Side-chain requirements for a minibinder against a Streptomyces acyl carrier protein

A leucine flanked by acidic residues marks the binding site on the target, an acyl carrier protein from Streptomyces. Facing it is a three-helix minibinder of 64 residues. Nothing here rests on measurement; every structure and outcome is computed.

Target sequence: MKSEQSVHQALVALLDRTVEDLAPADIEWDSDLKDDLDIDSLARLEVIAAIEEHWSIKVPEEDAEELHTVRQTVDYIIEATNTPA

Starting binder: SSEEERAALLRYIGLKSFLKKNPEYKEVLKEVKERQKEFDGKITAESLKELIEEIIELIKKVQQ

The two are predicted to dock like this:
């Protein structure tokens, strides 16, 4: 079972290496991926694909459209990794 | 369609990874990143395939 802290740390590292010009210090729990972190439409899809690869989960488009903040994304990953397909 | 879109996305990600691993393509990668920021509206399989084709043409020009 993945801890909230470990998922958050991994997600921040993932965002840093996937999204150009994004500093880890600017990534806060309530940061909006689009509005606060300036993640463009294609970059968002890349982040979702990286999440799927890193945690070996599937994120359907309907679920991905609901992931607006870092906290929401962390919570989603935790729930998805604790619920086998 | 969403399966086709995901397949195109994975090809795009793989192509960018290839460019990152090969320094002779760093100017191509720079152009790709700029074009990525210019995407507007919905990302579709067709728009991703078009971008992939443009990148391949840029790669061919470097190889000439």
């Amino acid at each position: 079972m993945k801890s909230e802290q470990s998922v958050h740390q991994a997600l921040v590292a993932l965002l840093d290496r996937t999204v150009e010009d994004l500093a880890p210090a600017d990534i806060e729990w309530d940061s909006d991926l689009k509005d606060d972190l300036d993640i463009d439409s294609l970059a968002r899809l890349e982040v979702i694909a990286a999440i799927e690869e890193h945690w070996s989960i599937k994120v359907p488009e309907e679920d991905a459209e609901e992931l607006h903040t870092v906290r929401q994304t962390v919570d989603y990953i935790i729930e998805a990794t604790n619920t086998p397909a | 369609s969403s399966e086709e879109e995901r397949a195109a996305l994975l090809r795009y990600i793989g192509l960018k990874s290839f460019l990152k691993k090969n320094p002779e393509y760093k100017e191509v990668l720079k152009e790709v990143k700029e074009r990525q920021k210019e995407f507007d509206g919905k990302i579709t399989a067709e728009s991703l395939k078009e971008l992939i084709e443009e990148i391949i043409e840029l790669i061919k020009k470097v190889q000439q």

That leucine, target L42, initially meets binder Y12, Q36, I43 and L48, while binder R6, K16 and K33 pair with target E52, E46 and E20, respectively. Each variant is made from the parent, the best design so far, and its swaps are carried forward only if it improves on that design.

1. Introducing Q63N is predicted to leave binding intact. Neither the glutamine nor the shorter asparagine, at the end of binder helix 3, makes lasting contact with the target. The starting design remains the parent.

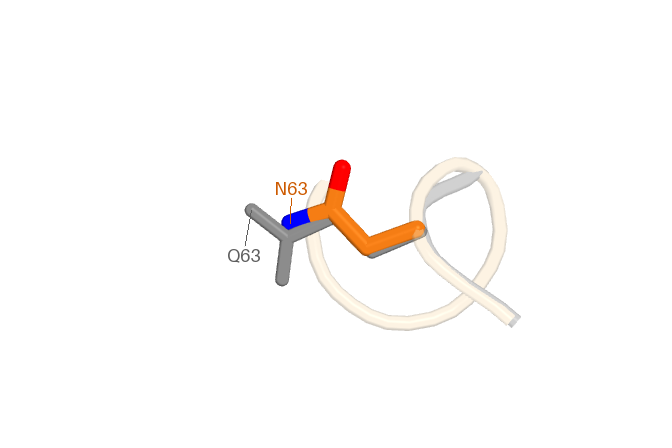
Q63N, with the old binder overlaid on the new pose and no target residue near enough to draw; close-ups show old side chains gray, new ones orange and target residues blue. In every panel, a dashed line is a polar contact in that particular model; the text follows the consensus of the predictions, so the two can differ.

2. From what the model says, Y12F with K33E likely diminishes binding. In the parent, Y12 of helix 1 rests against target L42, and K33 of helix 2 pairs with target E20; the variant cannot be placed reliably. Charge reversal is a plausible cause, but this pair does not separate it from losing the tyrosine hydroxyl.

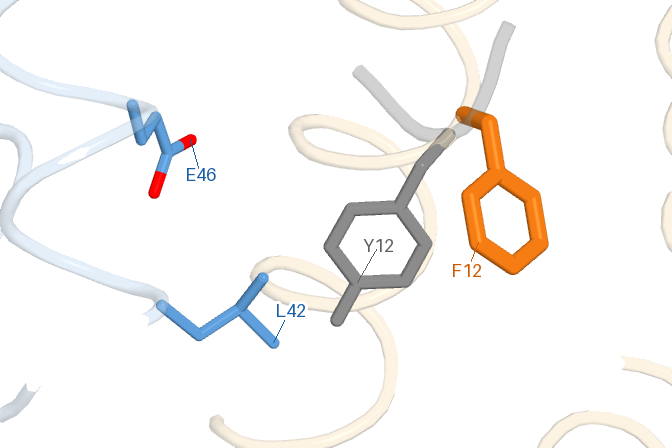
Y12F beside target L42 and E46.

3. For L48F, the computed result is a regression from the parent. The helix 3 leucine touches target L42, whereas phenylalanine yields no dependable binding arrangement. The rigid ring may fit poorly in the space that leucine fills.

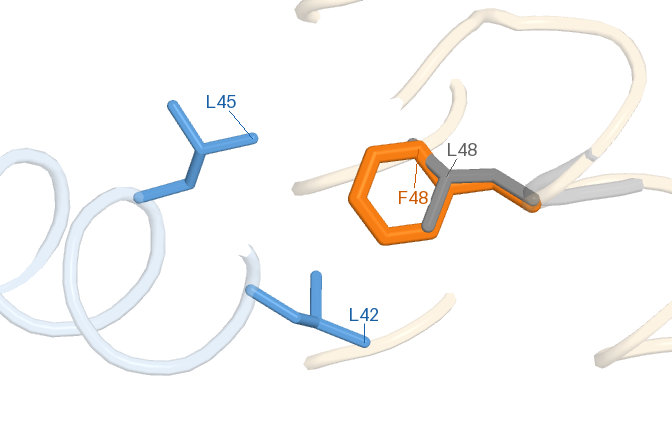
L48F overlaid on the earlier design's pose, with target L42 and L45.

4. It would seem that I13V with I43N leaves predicted affinity lower. Binder I13, in helix 1, lies against target E46, and loop residue I43 covers target S41, L42 and L45. The variant's placement is uncertain. A polar amide probably suits those leucines poorly, although shortening residue 13 may also contribute.

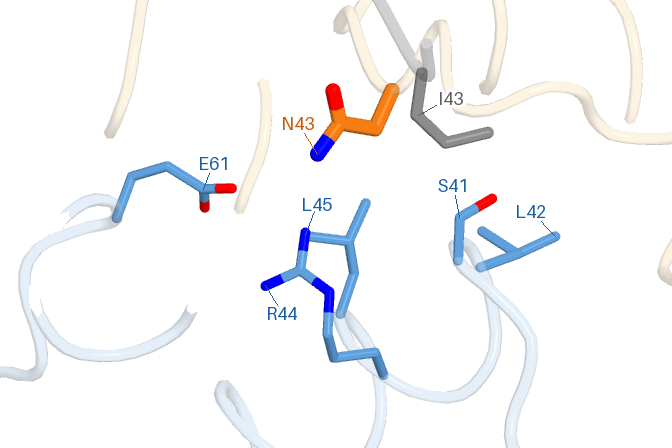
I43N with target S41, L42, R44, L45 and E61.

5. Relative to the parent, K61R seems to leave modelled complex formation unaffected. This helix 3 position has no persistent target contact with either side chain. Elsewhere, binder K20 gains a hydrogen bond to the backbone of target R17, and binder K33 a salt bridge to target D21, without evident benefit.

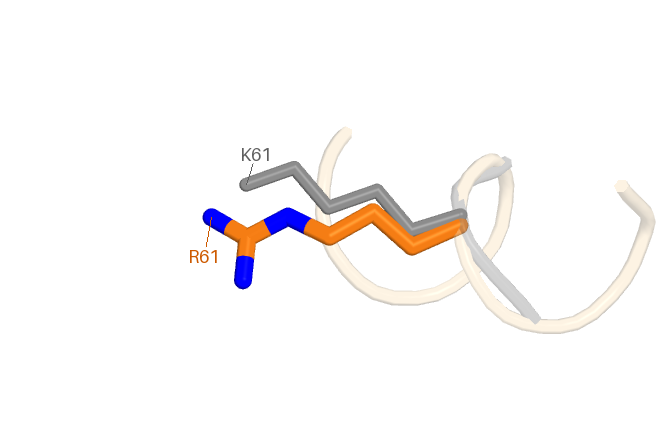
K61R, with the old binder overlaid on the new pose and no target residue within drawing range.

6. After K16Q and G41N, expected affinity is lower. In the parent, K16 of helix 1 pairs with target E46, and loop residue G41 grazes target S41. No trustworthy complex emerges for the variant. Neutral glutamine cannot keep the salt bridge, and replacing glycine may strain the loop; either could explain the decline.

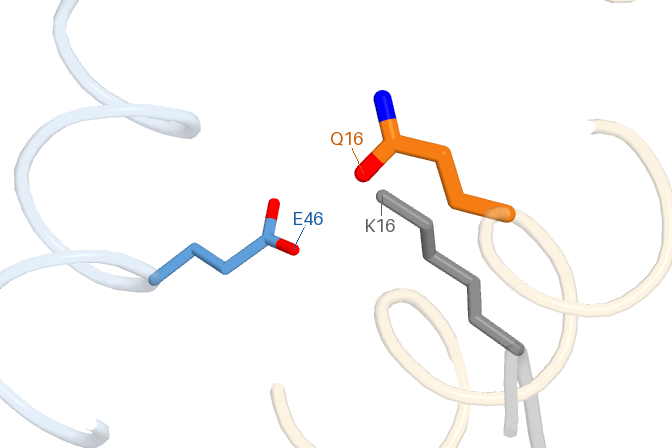
K16Q beside target E46.

7. Introducing L9I and Q36N is predicted to leave binding about the same. Binder residue 9, in helix 1, still meets target L45, and residue 36, in helix 2, still meets target L42. These conservative swaps appear tolerated, although binder K33 and L48 stop packing against target E20 and L42, respectively.

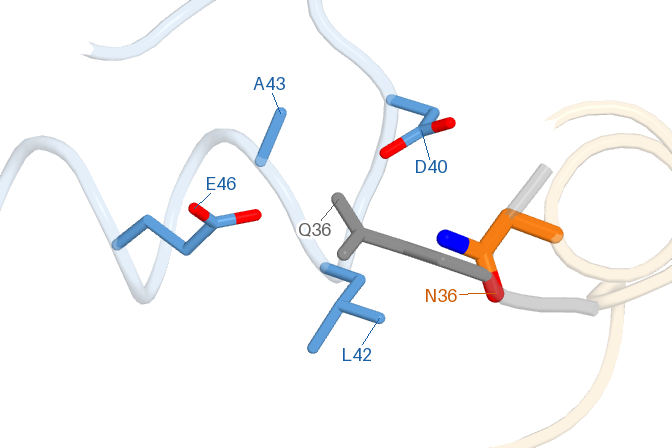
Q36N with target D40, L42, A43 and E46.

8. According to the model, K33E alone likely diminishes binding. The binder lysine lies along target E20 and forms a salt bridge with it; with glutamate, the binder finds no convincing position. Repulsion between carboxylates is the natural inference. This swap could account for variant 2, leaving the effect of Y12F unresolved.

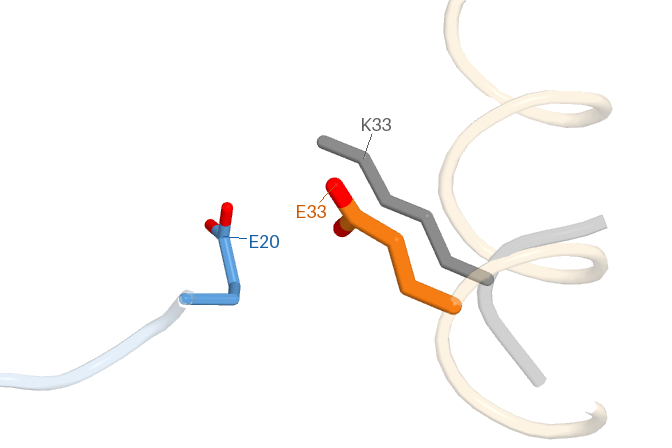
K33E beside target E20.

9. For L9T with K33R, the prediction is a step back from the parent. Binder L9 and K33 contact target L45 and E20, respectively, but their replacements cannot be located with confidence. Threonine offers less hydrophobic surface, while arginine keeps the charge in a different shape. Neither swap is tested alone.

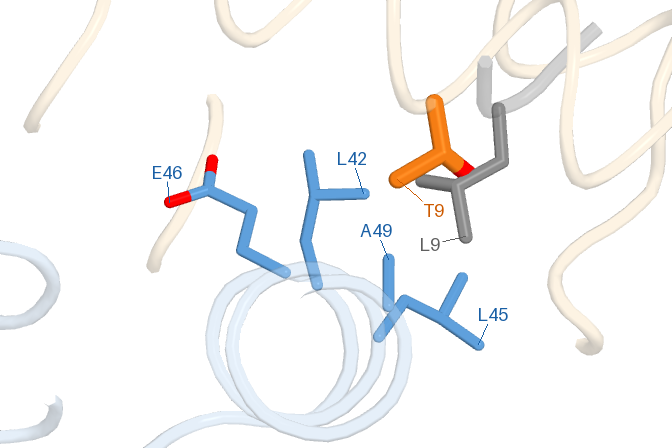
L9T with target L42, L45, E46 and A49.

10. It would seem that E5R with K42H leaves computed affinity higher. Binder E5, in helix 1, sits near the similarly charged target E61, and arginine turns that encounter into a salt bridge. Binder loop residue 42 has no stable target contact before or after, so E5R is the likelier contributor, though not isolated. Both swaps enter the parent.

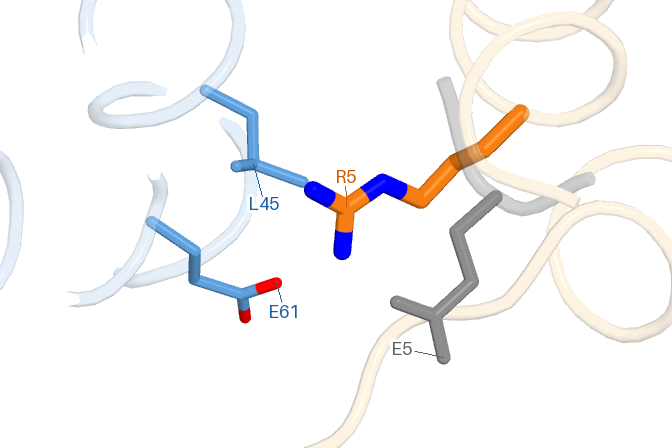
E5R beside target L45 and E61.

11. Relative to the parent, L9Y with K20R seems to strongly disfavor complex formation in the model. Both lie in binder helix 1, where L9 meets target L45 and K20 now pairs with target E20. The variant has no reliable docking geometry. Tyrosine may crowd a site that accepts leucine or isoleucine, but arginine could share responsibility.

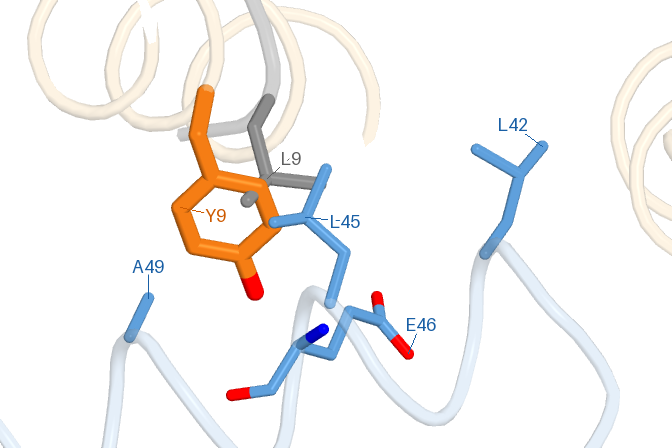
L9Y with target L42, L45, E46 and A49.

12. After L10Q and K30R, predicted affinity is higher. Neither original residue steadily engages the target. The new Q10, in helix 1, only brushes target A49, while R30, in helix 2, finds no lasting partner there, and binder K20 loses its packing against target E20. These contacts do not explain the gain. Both swaps are kept.

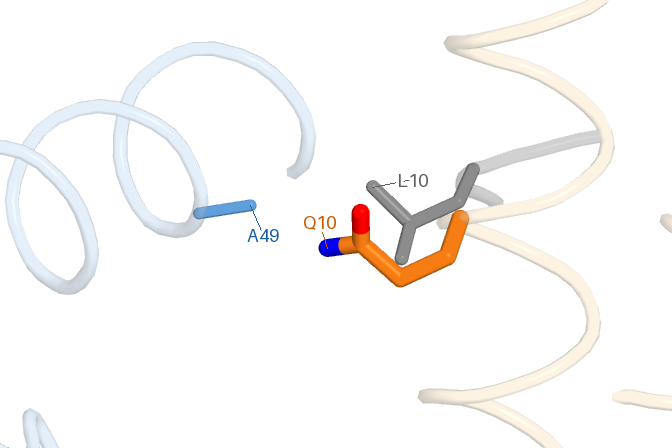
L10Q beside target A49.

13. Introducing I43V is expected to leave binding intact. Valine is one carbon smaller but remains branched and hydrophobic, and it preserves this binder loop's contacts with target S41, L42 and L45. The parent retains isoleucine.

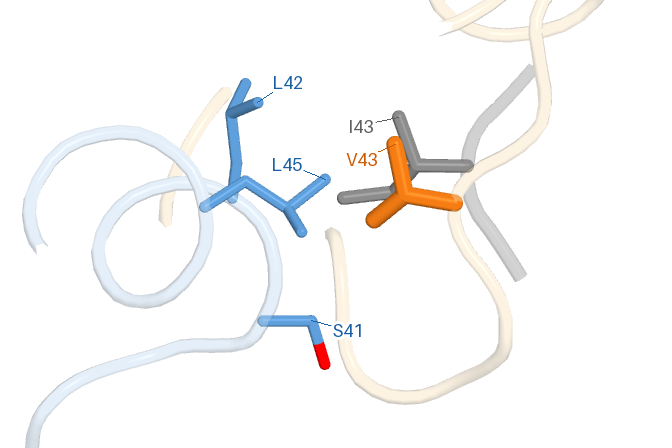
I43V with target S41, L42 and L45.

14. From what the model says, Y12K likely weakens binding. Like the tyrosine, lysine lies against target L42 and E46, and it adds a salt bridge to the latter. Binder Q10, K16 and K20 also gain hydrogen bonds to the target backbone. However, binder R5 loses target L45 and E61, and binder Q36 loses its hydrogen bond to target E46. The rearrangement apparently costs more than it returns.

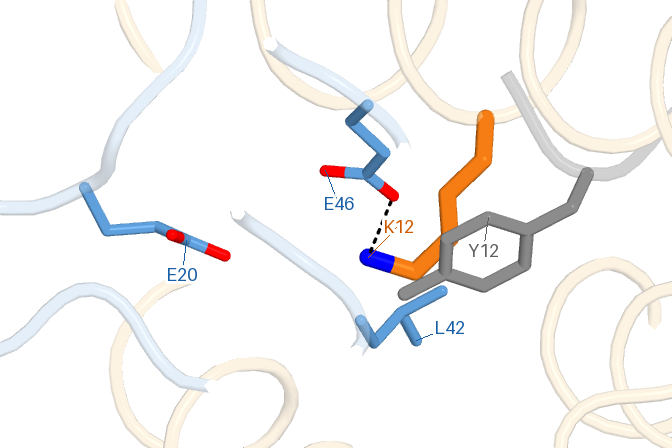
Y12K with target E20, L42 and E46.

15. For K37R with L51F, the computed result is an improvement on the parent. Originally, K37 of helix 2 skims target D40, and L51 of helix 3 skims target L42. Arginine now rests against target D40 and engages target D38 through a salt bridge and a hydrogen bond to its backbone, while phenylalanine settles against target L42. Either larger side chain may help by closing a gap, and both are carried forward.

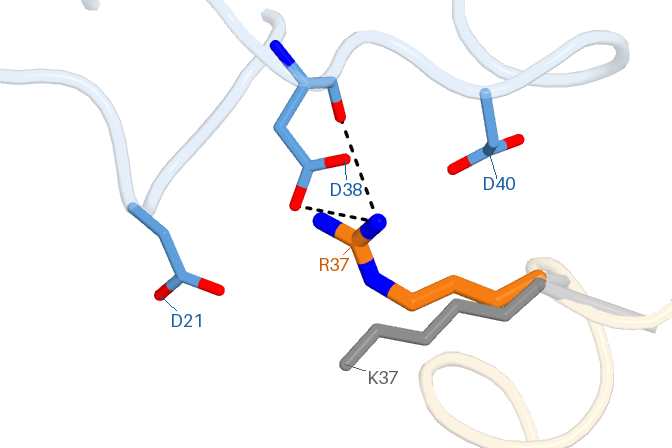
K37R with target D21, D38 and D40.

16. It would seem that L29F leaves modelled affinity higher. The helix 2 leucine makes no consistent target contact, whereas phenylalanine reaches target E20. Binder K33 loses its salt bridge to that glutamate, suggesting that the added packing outweighs this particular charge pair. The parent now includes F29.

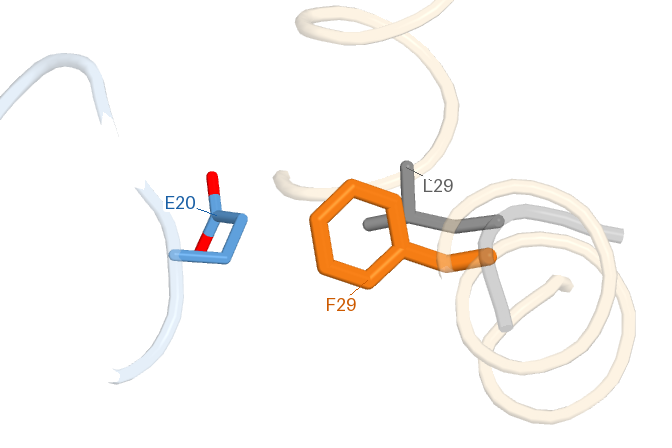
L29F beside target E20.

17. Relative to the parent, I43V with I52V is predicted to disfavor complex formation. Binder V43 still covers target S41, L42 and L45, and residue 52, in helix 3, has no regular target contact in either form. Binder R37 loses a salt bridge to target D40, and the backbone of binder D40 loses a hydrogen bond to target S41. Variant 13 makes I52V or the combination suspect, although the parent has since changed.

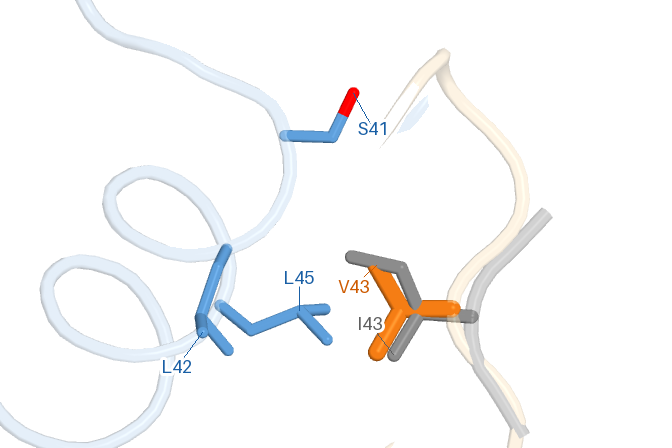
I43V beside target S41, L42 and L45.

The best design overall is variant 16, which carries E5R, L10Q, L29F, K30R, K37R, K42H and L51F. It is predicted to bind far better than the starting design, with a confidently modelled interface.

Final binder: SSEERRAALQRYIGLKSFLKKNPEYKEVFREVKERQREFDGHITAESLKEFIEEIIELIKKVQQ

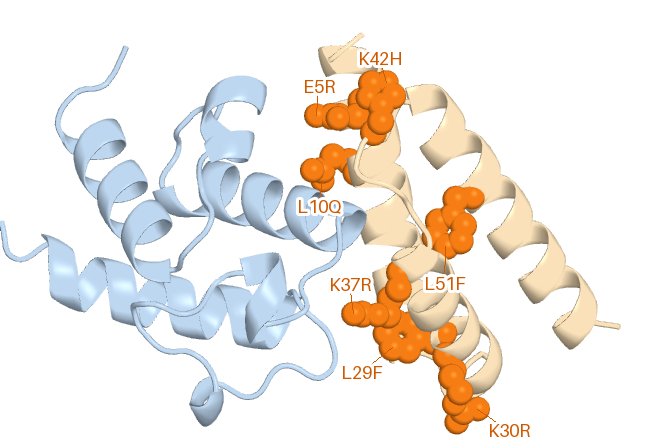
The final complex, with the target pale blue, the binder pale orange and side chains that differ from the start as orange spheres.

The predictions favor hydrophobic cover for the target's leucines. Binder Y12, F39, I43, L48 and F51 surround target L42, while binder L9 and I43 meet target L45. Aliphatic side chains suit binder positions 9, 43 and 48, whereas phenylalanine is accommodated at 51 and helps at 29, against target E20.

Around this center, they favor positive charge. Binder R5 pairs with target E61, and in the same binder-to-target order R6 pairs with E52, K16 with E46, K20 with E20, K33 with D21, and R37 with D38 and D40. Binder Q36 adds hydrogen bonds to target D40 and E46.

On the binder, the predictions argue against glutamate at 33, phenylalanine at 48 and lysine at 12. Paired swaps also caution, less firmly, against threonine or tyrosine at 9, asparagine at 43, removing the charge at 16 and shortening I52. A new salt bridge appears most useful when the surrounding contacts survive it.